Nanobody design against a Bacillales nucleotidyltransferase domain

The nanobody covered a helix and a neighbouring strand of its target, a polymerase beta nucleotidyltransferase domain-containing protein from Bacillales. This surface combined exposed hydrophobic side chains with charged ones, most of them acidic.

Target sequence: MKDERREQLLKQLRGIVTDVLDSENVQVYLFGSWARKEEKGSSDIDIAINPGDGEISPKKWLELLEKVEESTIPYNADIVDMKKVNVKLGESIKREGILWKDFKNE

Starting nanobody (VHH): EVQLVESGGGLVQPGGSLRLSCAASDYTSDDYIFGWYRQAPGKGREFVAAIFGDEFFDYADSVKGRFTISRDNSKNTVYLQMNSLRAEDTAVYYCAAYPSYRHSRLYWGQGTQVTVSS

Predicted structure:
């Protein structure tokens, strides 16, 4: 029951994030306590976007945040740009994060 | 926490110009994405323009070539210069902000009314 609600919320969030970023050549990771199944009642859902050598436009960032805010998900999502995190966190995300979306093939 | 206050709205004739300001209370230019949105009566909120840093800009197709987003870091202020205004530009204009590095929600201002009428 708790696990079913957890998975439903993550599926909803994943759907929103990957739909907004569908046209972008980026990786999307779930990381942090939700990825480790250690979340507490106040835990934010941590999402990382890896644009690789590219960039995500300011409009796309704002669209992503607006769509997540409009959702009925009762948790805050902390969405970070992997280009802007420190190297140790970036390596941890790649090692331990759950990949929700990968780079496109050419 | 970021507080955003829009100003500069008003009544203007078609073809006229107006400059909106968005003052941010807790702002560093390098950490934030800023945007302008608008909402006409009975319609959903519509993206207008966004800026990140001093080199990255986006515009809605409906305003390209007429509107310019800019920022003045010394005043912690983001601007929307609106030229060649049309009746369909009539809306409440909202400033939005997102610090891309920190856990944060999208922050919104209270809005400023722009009315384009003969």
């Amino acid at each position: 029951m708790k696990d079913e609600r957890r998975e439903q919320l993550l599926k909803q969030l994943r759907g929103i994030v990957t739909d907004v970023l569908d046209s972008e050549n980026v990786q999307v990771y779930l990381f942090g306590s939700w990825a480790r199944k250690e979340e507490k009642g106040s835990s934010d859902i941590d999402i990382a976007i890896n644009p690789g050598d590219g960039e995500i436009s300011p409009k796309k960032w704002l669209e992503l945040l607006e769509k997540v805010e409009e959702s009925t998900i009762p948790y805050n999502a902390d969405i970070v740009d992997m280009k802007k995190v420190n190297v140790k966190l970036g390596e941890s995300i790649k090692r331990e994060g759950i990949l929700w979306k990968d780079f496109k093939n050419e | 926490e970021v507080q955003l206050v829009e100003s500069g709205g008003g009544l203007v004739q078609p073809g006229g110009s107006l400059r909106l300001s968005c003052a941010a209370s807790d702002y560093t230019s390098d950490d934030y994405i800023f945007g302008w949105y608008r909402q006409a009566p009975g319609k959903g909120r519509e993206f207008v323009a966004a800026i990140f840093g001093d080199e990255f800009f986006d515009y809605a197709d409906s305003v390209k070539g007429r509107f310019t987003i800019s920022r003045d870091n010394s005043k912690n202020t983001v601007y929307l210069q609106m030229n060649s205004l049309r009746a369909e530009d009539t809306a409440v204009y909202y400033c939005a902000a997102y610090p891309s590095y920190r856990h944060s929600r999208l922050y919104w201002g209270q809005g400023t009314q722009v009315t384009v009428s003969s």

Numbering runs sequentially along each chain and follows no antibody scheme. At the start, the binder's CDR1, CDR2 and framework lay against the target helix around Pro58, Lys59 and Leu62. CDR3 spanned the helix's Trp61 and Leu65, the strand's Asp78 and Ile79, and Lys84 in the loop beyond. Every structure here, and every gain, loss or lack of change, was computed rather than measured. All replacements were in the binder, and each candidate was built from the best design so far and compared with it.

Candidate 1. F34L in CDR1, with Y98R, H103D and L106P in CDR3, scored below the starting design. No reliable pose emerged. The binder's Tyr98 had rested on the target's Trp61 and Leu65, and His103 on its Asp78. Putting a charge on that hydrophobic patch and an acid beside Asp78 may both have been costly.

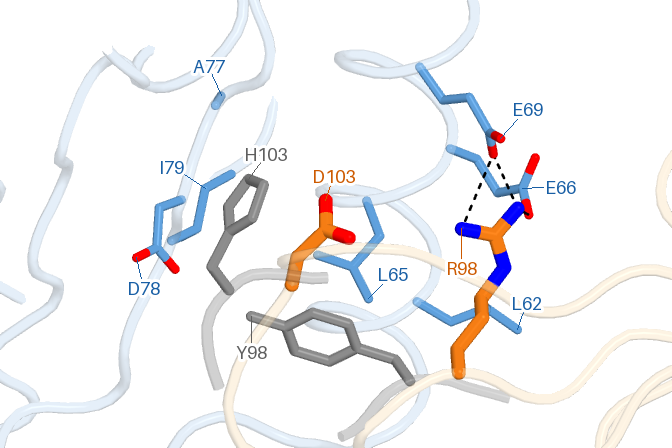
Y98R and H103D near the target's Leu65, Asp78 and Ile79, with old side chains gray, new ones orange and target residues blue. The close-ups each come from a single predicted structure, whose polar contacts are dashed; the discussion ignores those that don't recur across predictions.

Candidate 2. With I33V (CDR1), D58N (CDR2), Y98H and S104G (both CDR3), predicted binding was reduced. The binder's Ile33 had touched the target's Pro58, Trp61 and Leu62. Valine there and histidine at 98 offered the helix less hydrophobic surface, a possible cause, although the complex was too uncertain to show new contacts.

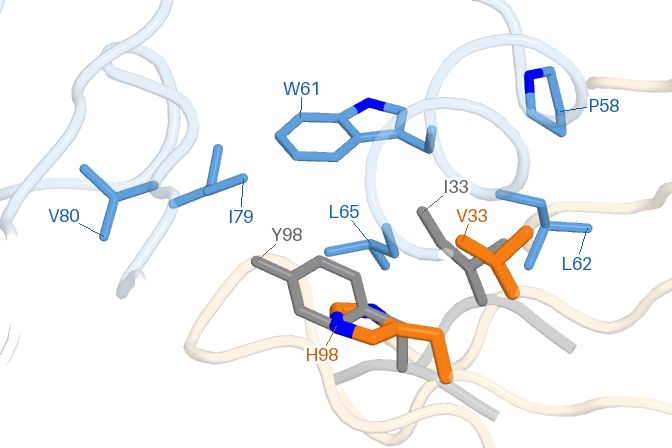
Y98H and I33V with the target's Pro58, Trp61, Leu62 and Leu65.

Candidate 3. D58M with H103N was predicted to be harmful. The binder's Asp58 had lain against the target's Lys59 and hydrogen-bonded to its backbone, a bond that methionine's side chain is poorly equipped to make. Without a dependable pose, the loss could not be assigned to either replacement.

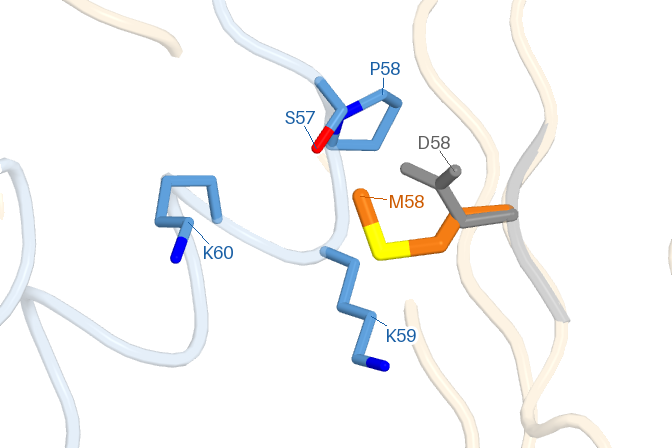
D58M, laid onto the earlier design's pose, beside the target's Ser57, Pro58 and Lys59.

Candidate 4. D58N and Y98H, without the other replacements of candidate 2, also ranked lower than the start. This pair was therefore enough to leave the placement uncertain. It removed a negative charge beside the target's Lys59 and shortened the side chain that had hydrogen-bonded to the backbone of its Ile79.

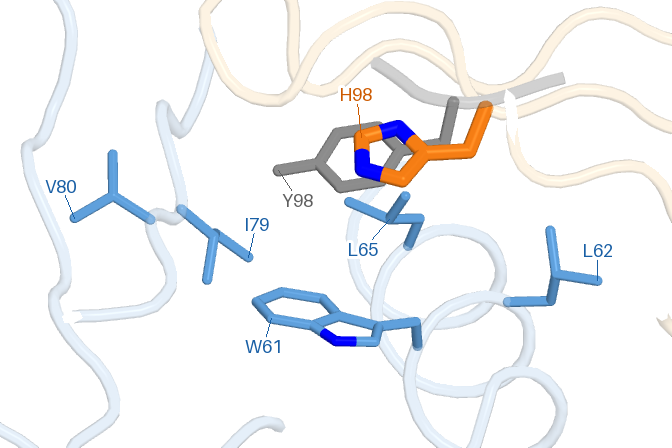
Y98H among the target's Trp61, Leu65 and Ile79.

Candidate 5. F57R in CDR2, with Y98E, S100L and Y101F in CDR3, was expected to hurt. The binder's Phe57 and Ser100 had made little or no contact, and Tyr101 had leaned on the target's Lys84. No convincing pose was found, but glutamate at 98 seemed a poor match for a hydrophobic patch bordered by acids.

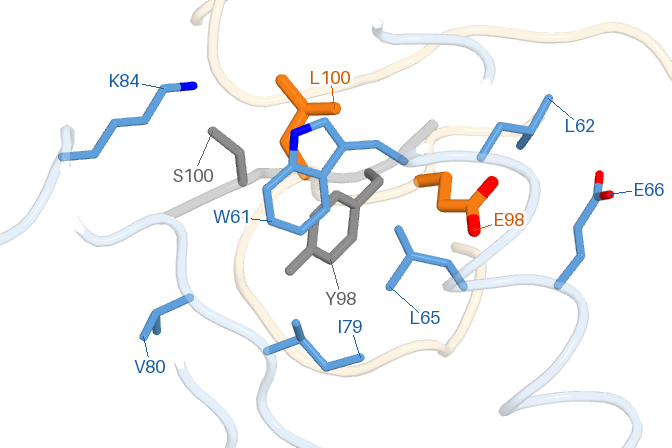
Y98E and S100L with the target's Trp61, Leu65, Ile79 and Lys84.

Candidate 6. The CDR3 pair H103N and S104K scored below the start. The binder's His103 had held the target's Asp78 through a backbone hydrogen bond, while Ser104 only grazed Ala77 and Asp78. A lysine might have suited that acid, but the model gave no trustworthy placement and no explanation. The starting design remained the best so far.

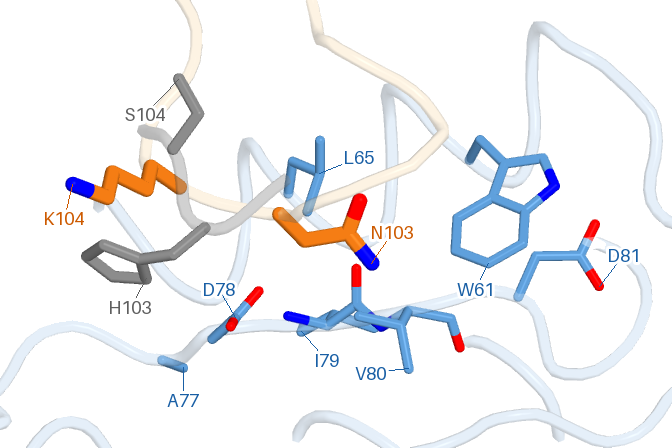
H103N and S104K, laid onto the earlier design's pose, near the target's Ala77, Asp78 and Ile79.

Candidate 7. With Y98W and H103G in CDR3, predicted binding was greatly improved, and both were carried forward. Tryptophan's larger ring system covered the target's Ile79 as well as Trp61 and Leu65. The binder's Gly103 kept the backbone bond to Asp78 and added a backbone-to-backbone bond with Ile79. Its Tyr101 paired similarly with Asp81, and its Arg102 formed salt bridges to Asp46 and Asp78, although framework contacts with the target's Glu66 and Glu69 were lost. Glycine's flexibility may have let the loop settle along the strand, but neither replacement was tested alone.

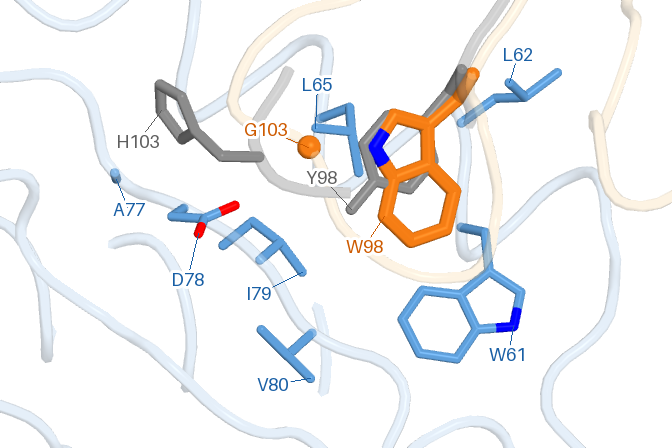
Y98W and H103G against the target's Trp61, Leu65, Asp78 and Ile79.

Candidate 8. Y101F and S104W in CDR3 ranked lower than candidate 7. The binder's Phe101 still touched the target's Asp81 and Lys84 but lacked the backbone bond, and Trp104 moved from Asn76 to Ala77. The salt bridge from binder Arg102 to target Asp46 also disappeared, suggesting that the loop had shifted.

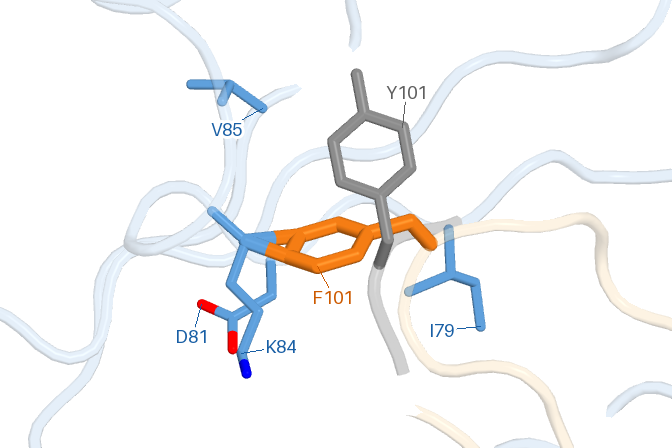
Y101F beside the target's Asp81 and Lys84.

Candidate 9. Together, A50F and F56Y in CDR2 and Y101A and L106Y in CDR3 were predicted to be harmful. The binder's Ala101 preserved both contacts of the tyrosine, so those did not need a ring. Phe50 reached beyond the target's Pro58 to Lys59 and Leu62, while Tyr106 gave up Leu65 and Glu66 and sat on Glu69. Binder Ile33 lost Trp61, Phe47 lost Lys59, and Asp58 traded its bond to the Lys59 backbone for a salt bridge. The added bulk may have disturbed the fit along the helix.

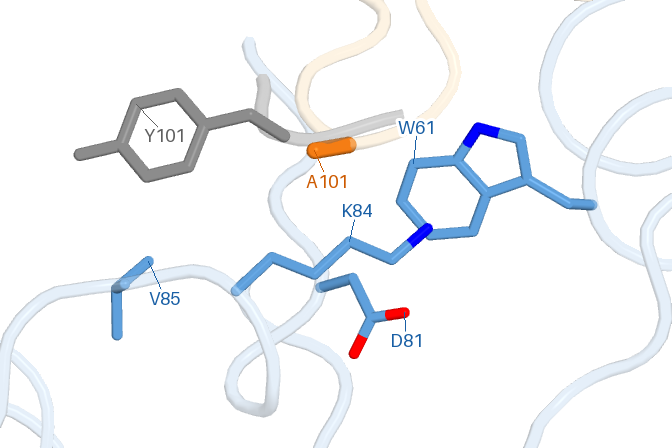
Y101A near the target's Asp81 and Lys84.

Candidate 10. W98H with S104G scored far below the best design so far. The smaller ring still met the target's Trp61 and Leu65 but no longer reached Ile79. The binder's Gly104 gained a backbone bond to Asp78, while its Arg102 lost both salt bridges and its contact with Val80. The hold on the strand appeared to have loosened.

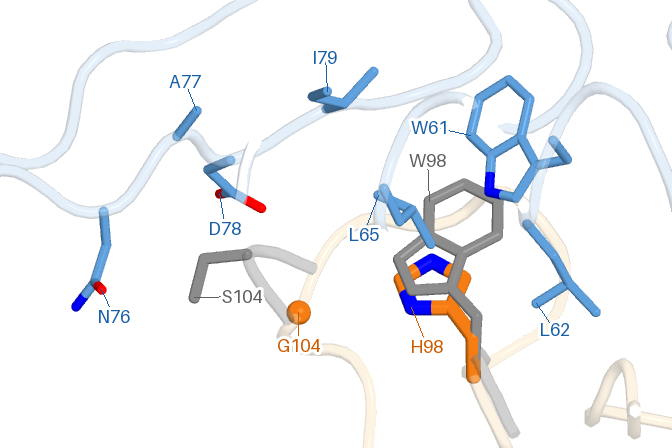
W98H and S104G with the target's Trp61, Leu65, Asp78 and Ile79.

Candidate 11. G35M in CDR1 and R102S in CDR3 were expected to hurt badly. No reliable complex was obtained. Serine could not reproduce the arginine's salt bridges to the target's Asp46 and Asp78, and methionine added bulk where glycine had just brushed the target's Leu62. Either could have been responsible.

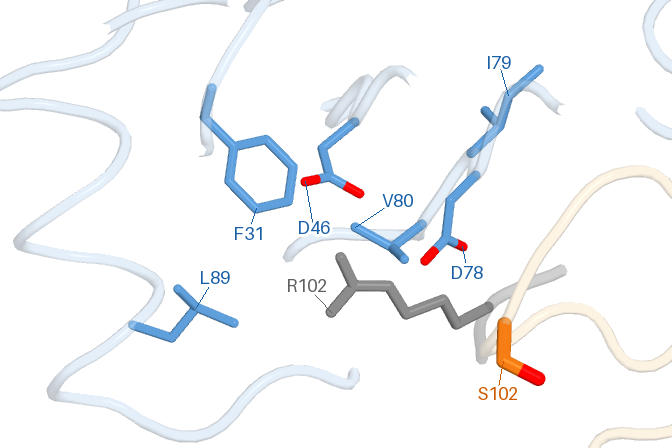
R102S near the target's Asp46, Asp78 and Val80.

Candidate 12. Predicted binding was sharply reduced by S100D and Y101S in CDR3. The binder's Asp100 found no steady partner, and Ser101 only skimmed the strand and Lys84, without the backbone bond to the target's Asp81. Binder Trp98 also lost Ile79, and Arg102 lost Asp46. An extra acid near this acidic strand may have been unfavourable.

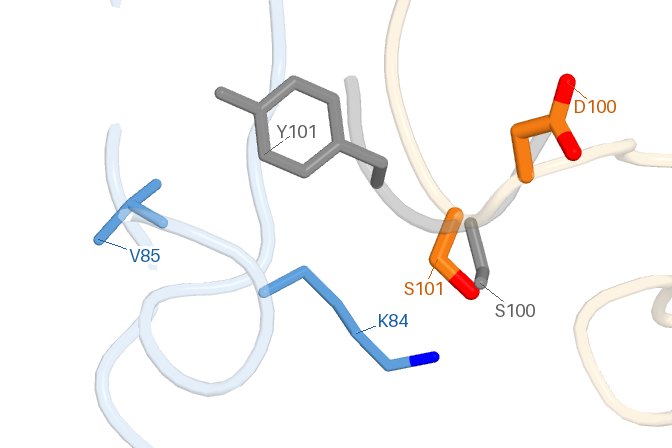
Y101S and S100D near the target's Lys84 and Val85.

Candidate 13. A50K and D58S in CDR2, combined with Y101H and R102L in CDR3, ranked far lower, leaving candidate 7 in place. The pose was uncertain. Near the target's Lys59, the binder had gained a positive charge and lost a negative one, and it had also given up the arginine facing Asp46 and Asp78. Poorer charge matching was a plausible cause.

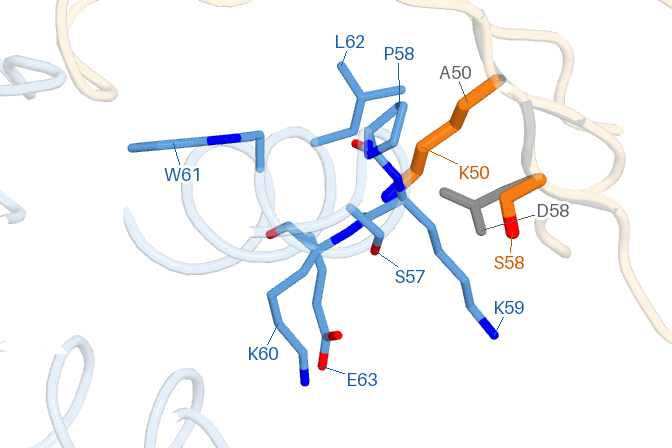
A50K and D58S, laid onto the earlier design's pose, by the target's Pro58, Lys59 and Leu62.

Candidate 14. D54V and F56D in CDR2, with S100P and Y101I in CDR3, scored above candidate 7, and all four were kept. The contacts did not explain this well. The binder's Val54, Pro100 and Ile101 had no steady partners, and Asp56 stayed on the target's Pro58 but sat near the like-charged Glu55. Binder Trp98 and Gly103 lost their links to Ile79, while Asp58 gained the target's Pro58 and Arg102 gained its Phe31. Proline may have stiffened the loop in a useful shape.

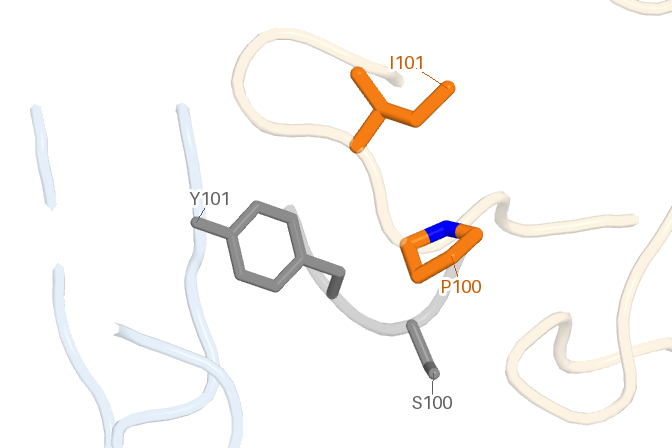
Y101I and S100P, with the old binder laid onto the new pose and no target residue close enough to be drawn.

Candidate 15. The CDR2 pair F52N and F57I was predicted to be helpful, and this became the best design so far. Asparagine at 52 still lay on the target's Pro58, and isoleucine at 57 remained at its fringe. The differences arose elsewhere: the binder's Asp31 in CDR1 formed a salt bridge with the target's Lys84, and Pro100 settled against the same lysine, while Arg102 lost its bridge to Asp78. The effect was probably indirect.

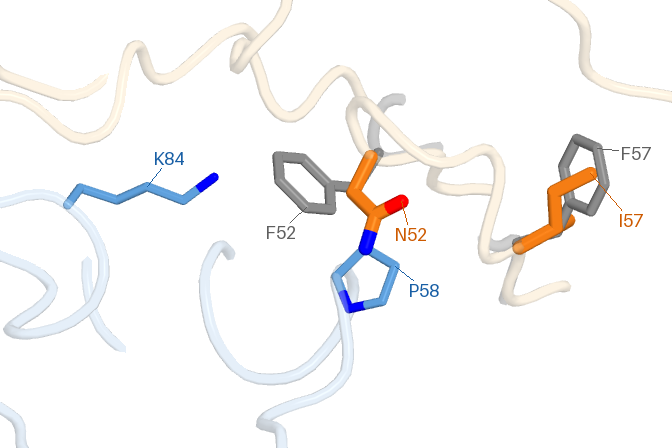
F52N and F57I with the target's Pro58 and Lys84.

Candidate 16. D56N, D58N, W98H and G103H together ranked lower than candidate 15. The binder's Asn56 replaced the like-charge approach to the target's Glu55 with a hydrogen bond, and Asn58 and His98 kept their predecessors' contacts. His103 turned from Asp78 to Asp44. Despite new bonds to the strand, binder Tyr37 lost Leu62, Pro100 lost Lys84 and Arg102 lost Val80, so the added polar contacts may not have repaid the lost packing.

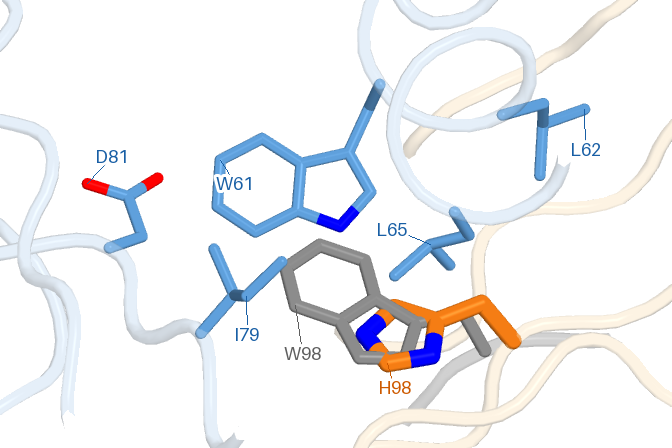
W98H among the target's Trp61, Leu65 and Ile79.

Candidate 17. G53S in CDR2, with P99N, S104N and R105G in CDR3, was expected to help, and all four were carried forward. Serine supplied a hydrogen bond to the target's Lys84 where glycine had made no contact. The three CDR3 positions touched little or nothing, but the binder's Pro100 now paired backbones with Asp81, Ile101 met Lys84, and framework Arg45 formed a salt bridge with Glu69. Binder Arg102 lost Asp46 and Val80, and Asp58 lost Pro58. A reshaped loop and closer engagement of the lysine may have outweighed those losses.

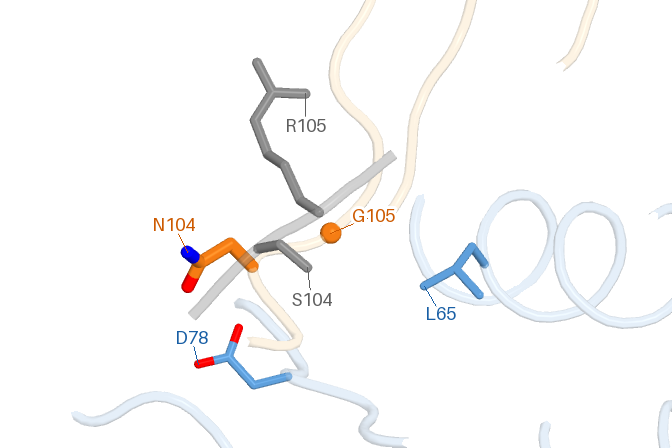
S104N and R105G near the target's Leu65 and Asp78.

Candidate 18. A50S in CDR2, with P100E, G105P and L106S in CDR3, scored far below candidate 17 and gave no dependable pose. Serines replaced nonpolar side chains that had rested on the target's Pro58 and on its Leu65 and Glu66. Glutamate brought an acid next to the target's Asp81, and moving a proline from 100 to 105 may have distorted the loop.

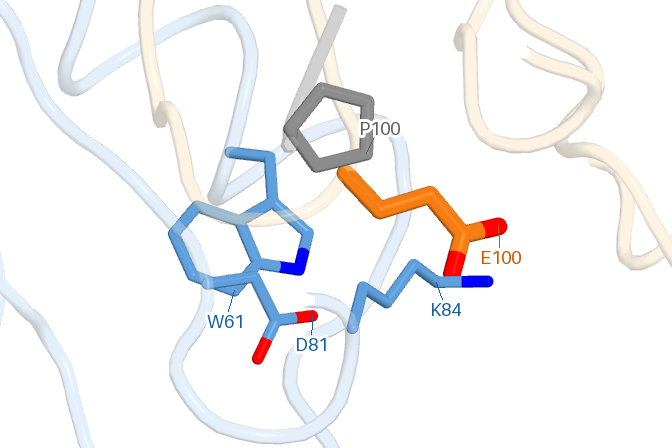
P100E, laid onto the earlier design's pose, near the target's Trp61, Asp81 and Lys84.

Candidate 19. With A50L, N52Y and S53D in CDR2 and W98N in CDR3, predicted binding was reduced. The binder's Leu50 spread onto the target's Lys59 and Leu62, and Tyr52 hydrogen-bonded to Lys84, but Asp53 and Asp31 both lost that lysine. Asn98 hydrogen-bonded to Trp61 and still touched Leu65, yet it no longer reached Ile79. A small polar side chain probably covered this patch too poorly.

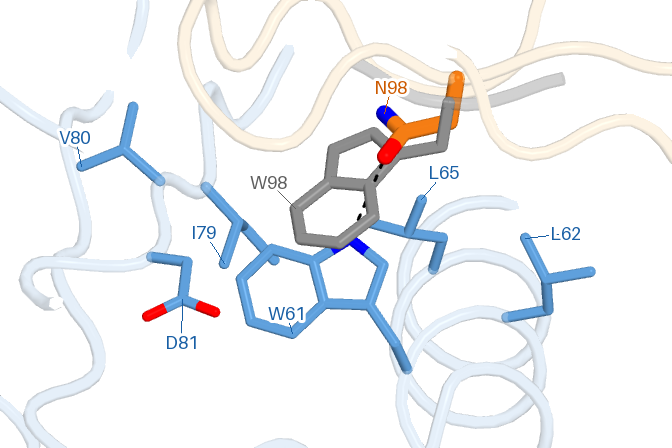
W98N with the target's Trp61, Leu65 and Ile79.

The best design overall was candidate 17, which combined the replacements of candidates 7, 14, 15 and 17. It ranked far higher than the start, and its interface was predicted with confidence.

Final sequence: EVQLVESGGGLVQPGGSLRLSCAASDYTSDDYIFGWYRQAPGKGREFVAAINSVEDIDYADSVKGRFTISRDNSKNTVYLQMNSLRAEDTAVYYCAAWNPIRGNGLYWGQGTQVTVSS

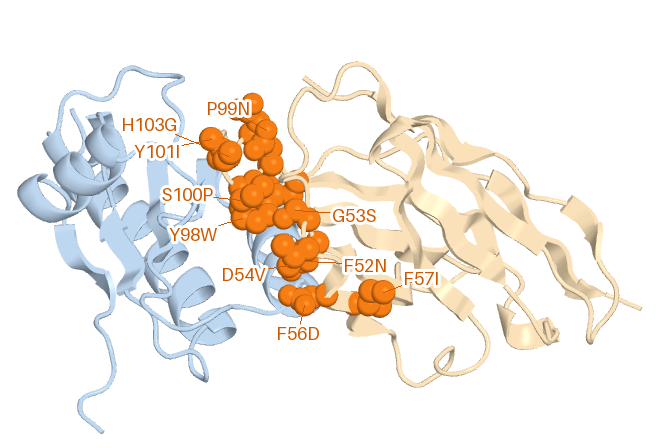
The whole final complex, with the target pale blue, the binder pale orange and side chains that differ from the start shown as orange spheres.

The predictions favoured a large aromatic side chain at binder position 98. In the final model, tryptophan there covered the target's Trp61, Leu65 and Ile79 and hydrogen-bonded to the Ile79 backbone. Along the helix, they favoured keeping the binder's Ile33, Tyr37, Phe47 and Leu106 for packing, a small Ala50 over the target's Pro58, and Asp58 against its Lys59.

At the edges, the favoured design matched the target's charges. Binder Arg45 paired with Glu66 and Glu69, and Trp108 also bonded to Glu69. The target's Lys84 took a salt bridge from Asp31, a hydrogen bond from Ser53, and packing from Pro100 and Ile101. The strand was met through backbone hydrogen bonds, by a loop carrying glycine at 103 and proline at 100. The salt bridges of binder Arg102 accompanied the largest gain but were absent from the final model.

The predictions argued against smaller polar or charged residues at 98, acids at 100 or 103, and replacing Ala50, Asp58 or Leu106. Because every candidate changed several positions, these preferences were inferred from combinations, and none was established for a single replacement.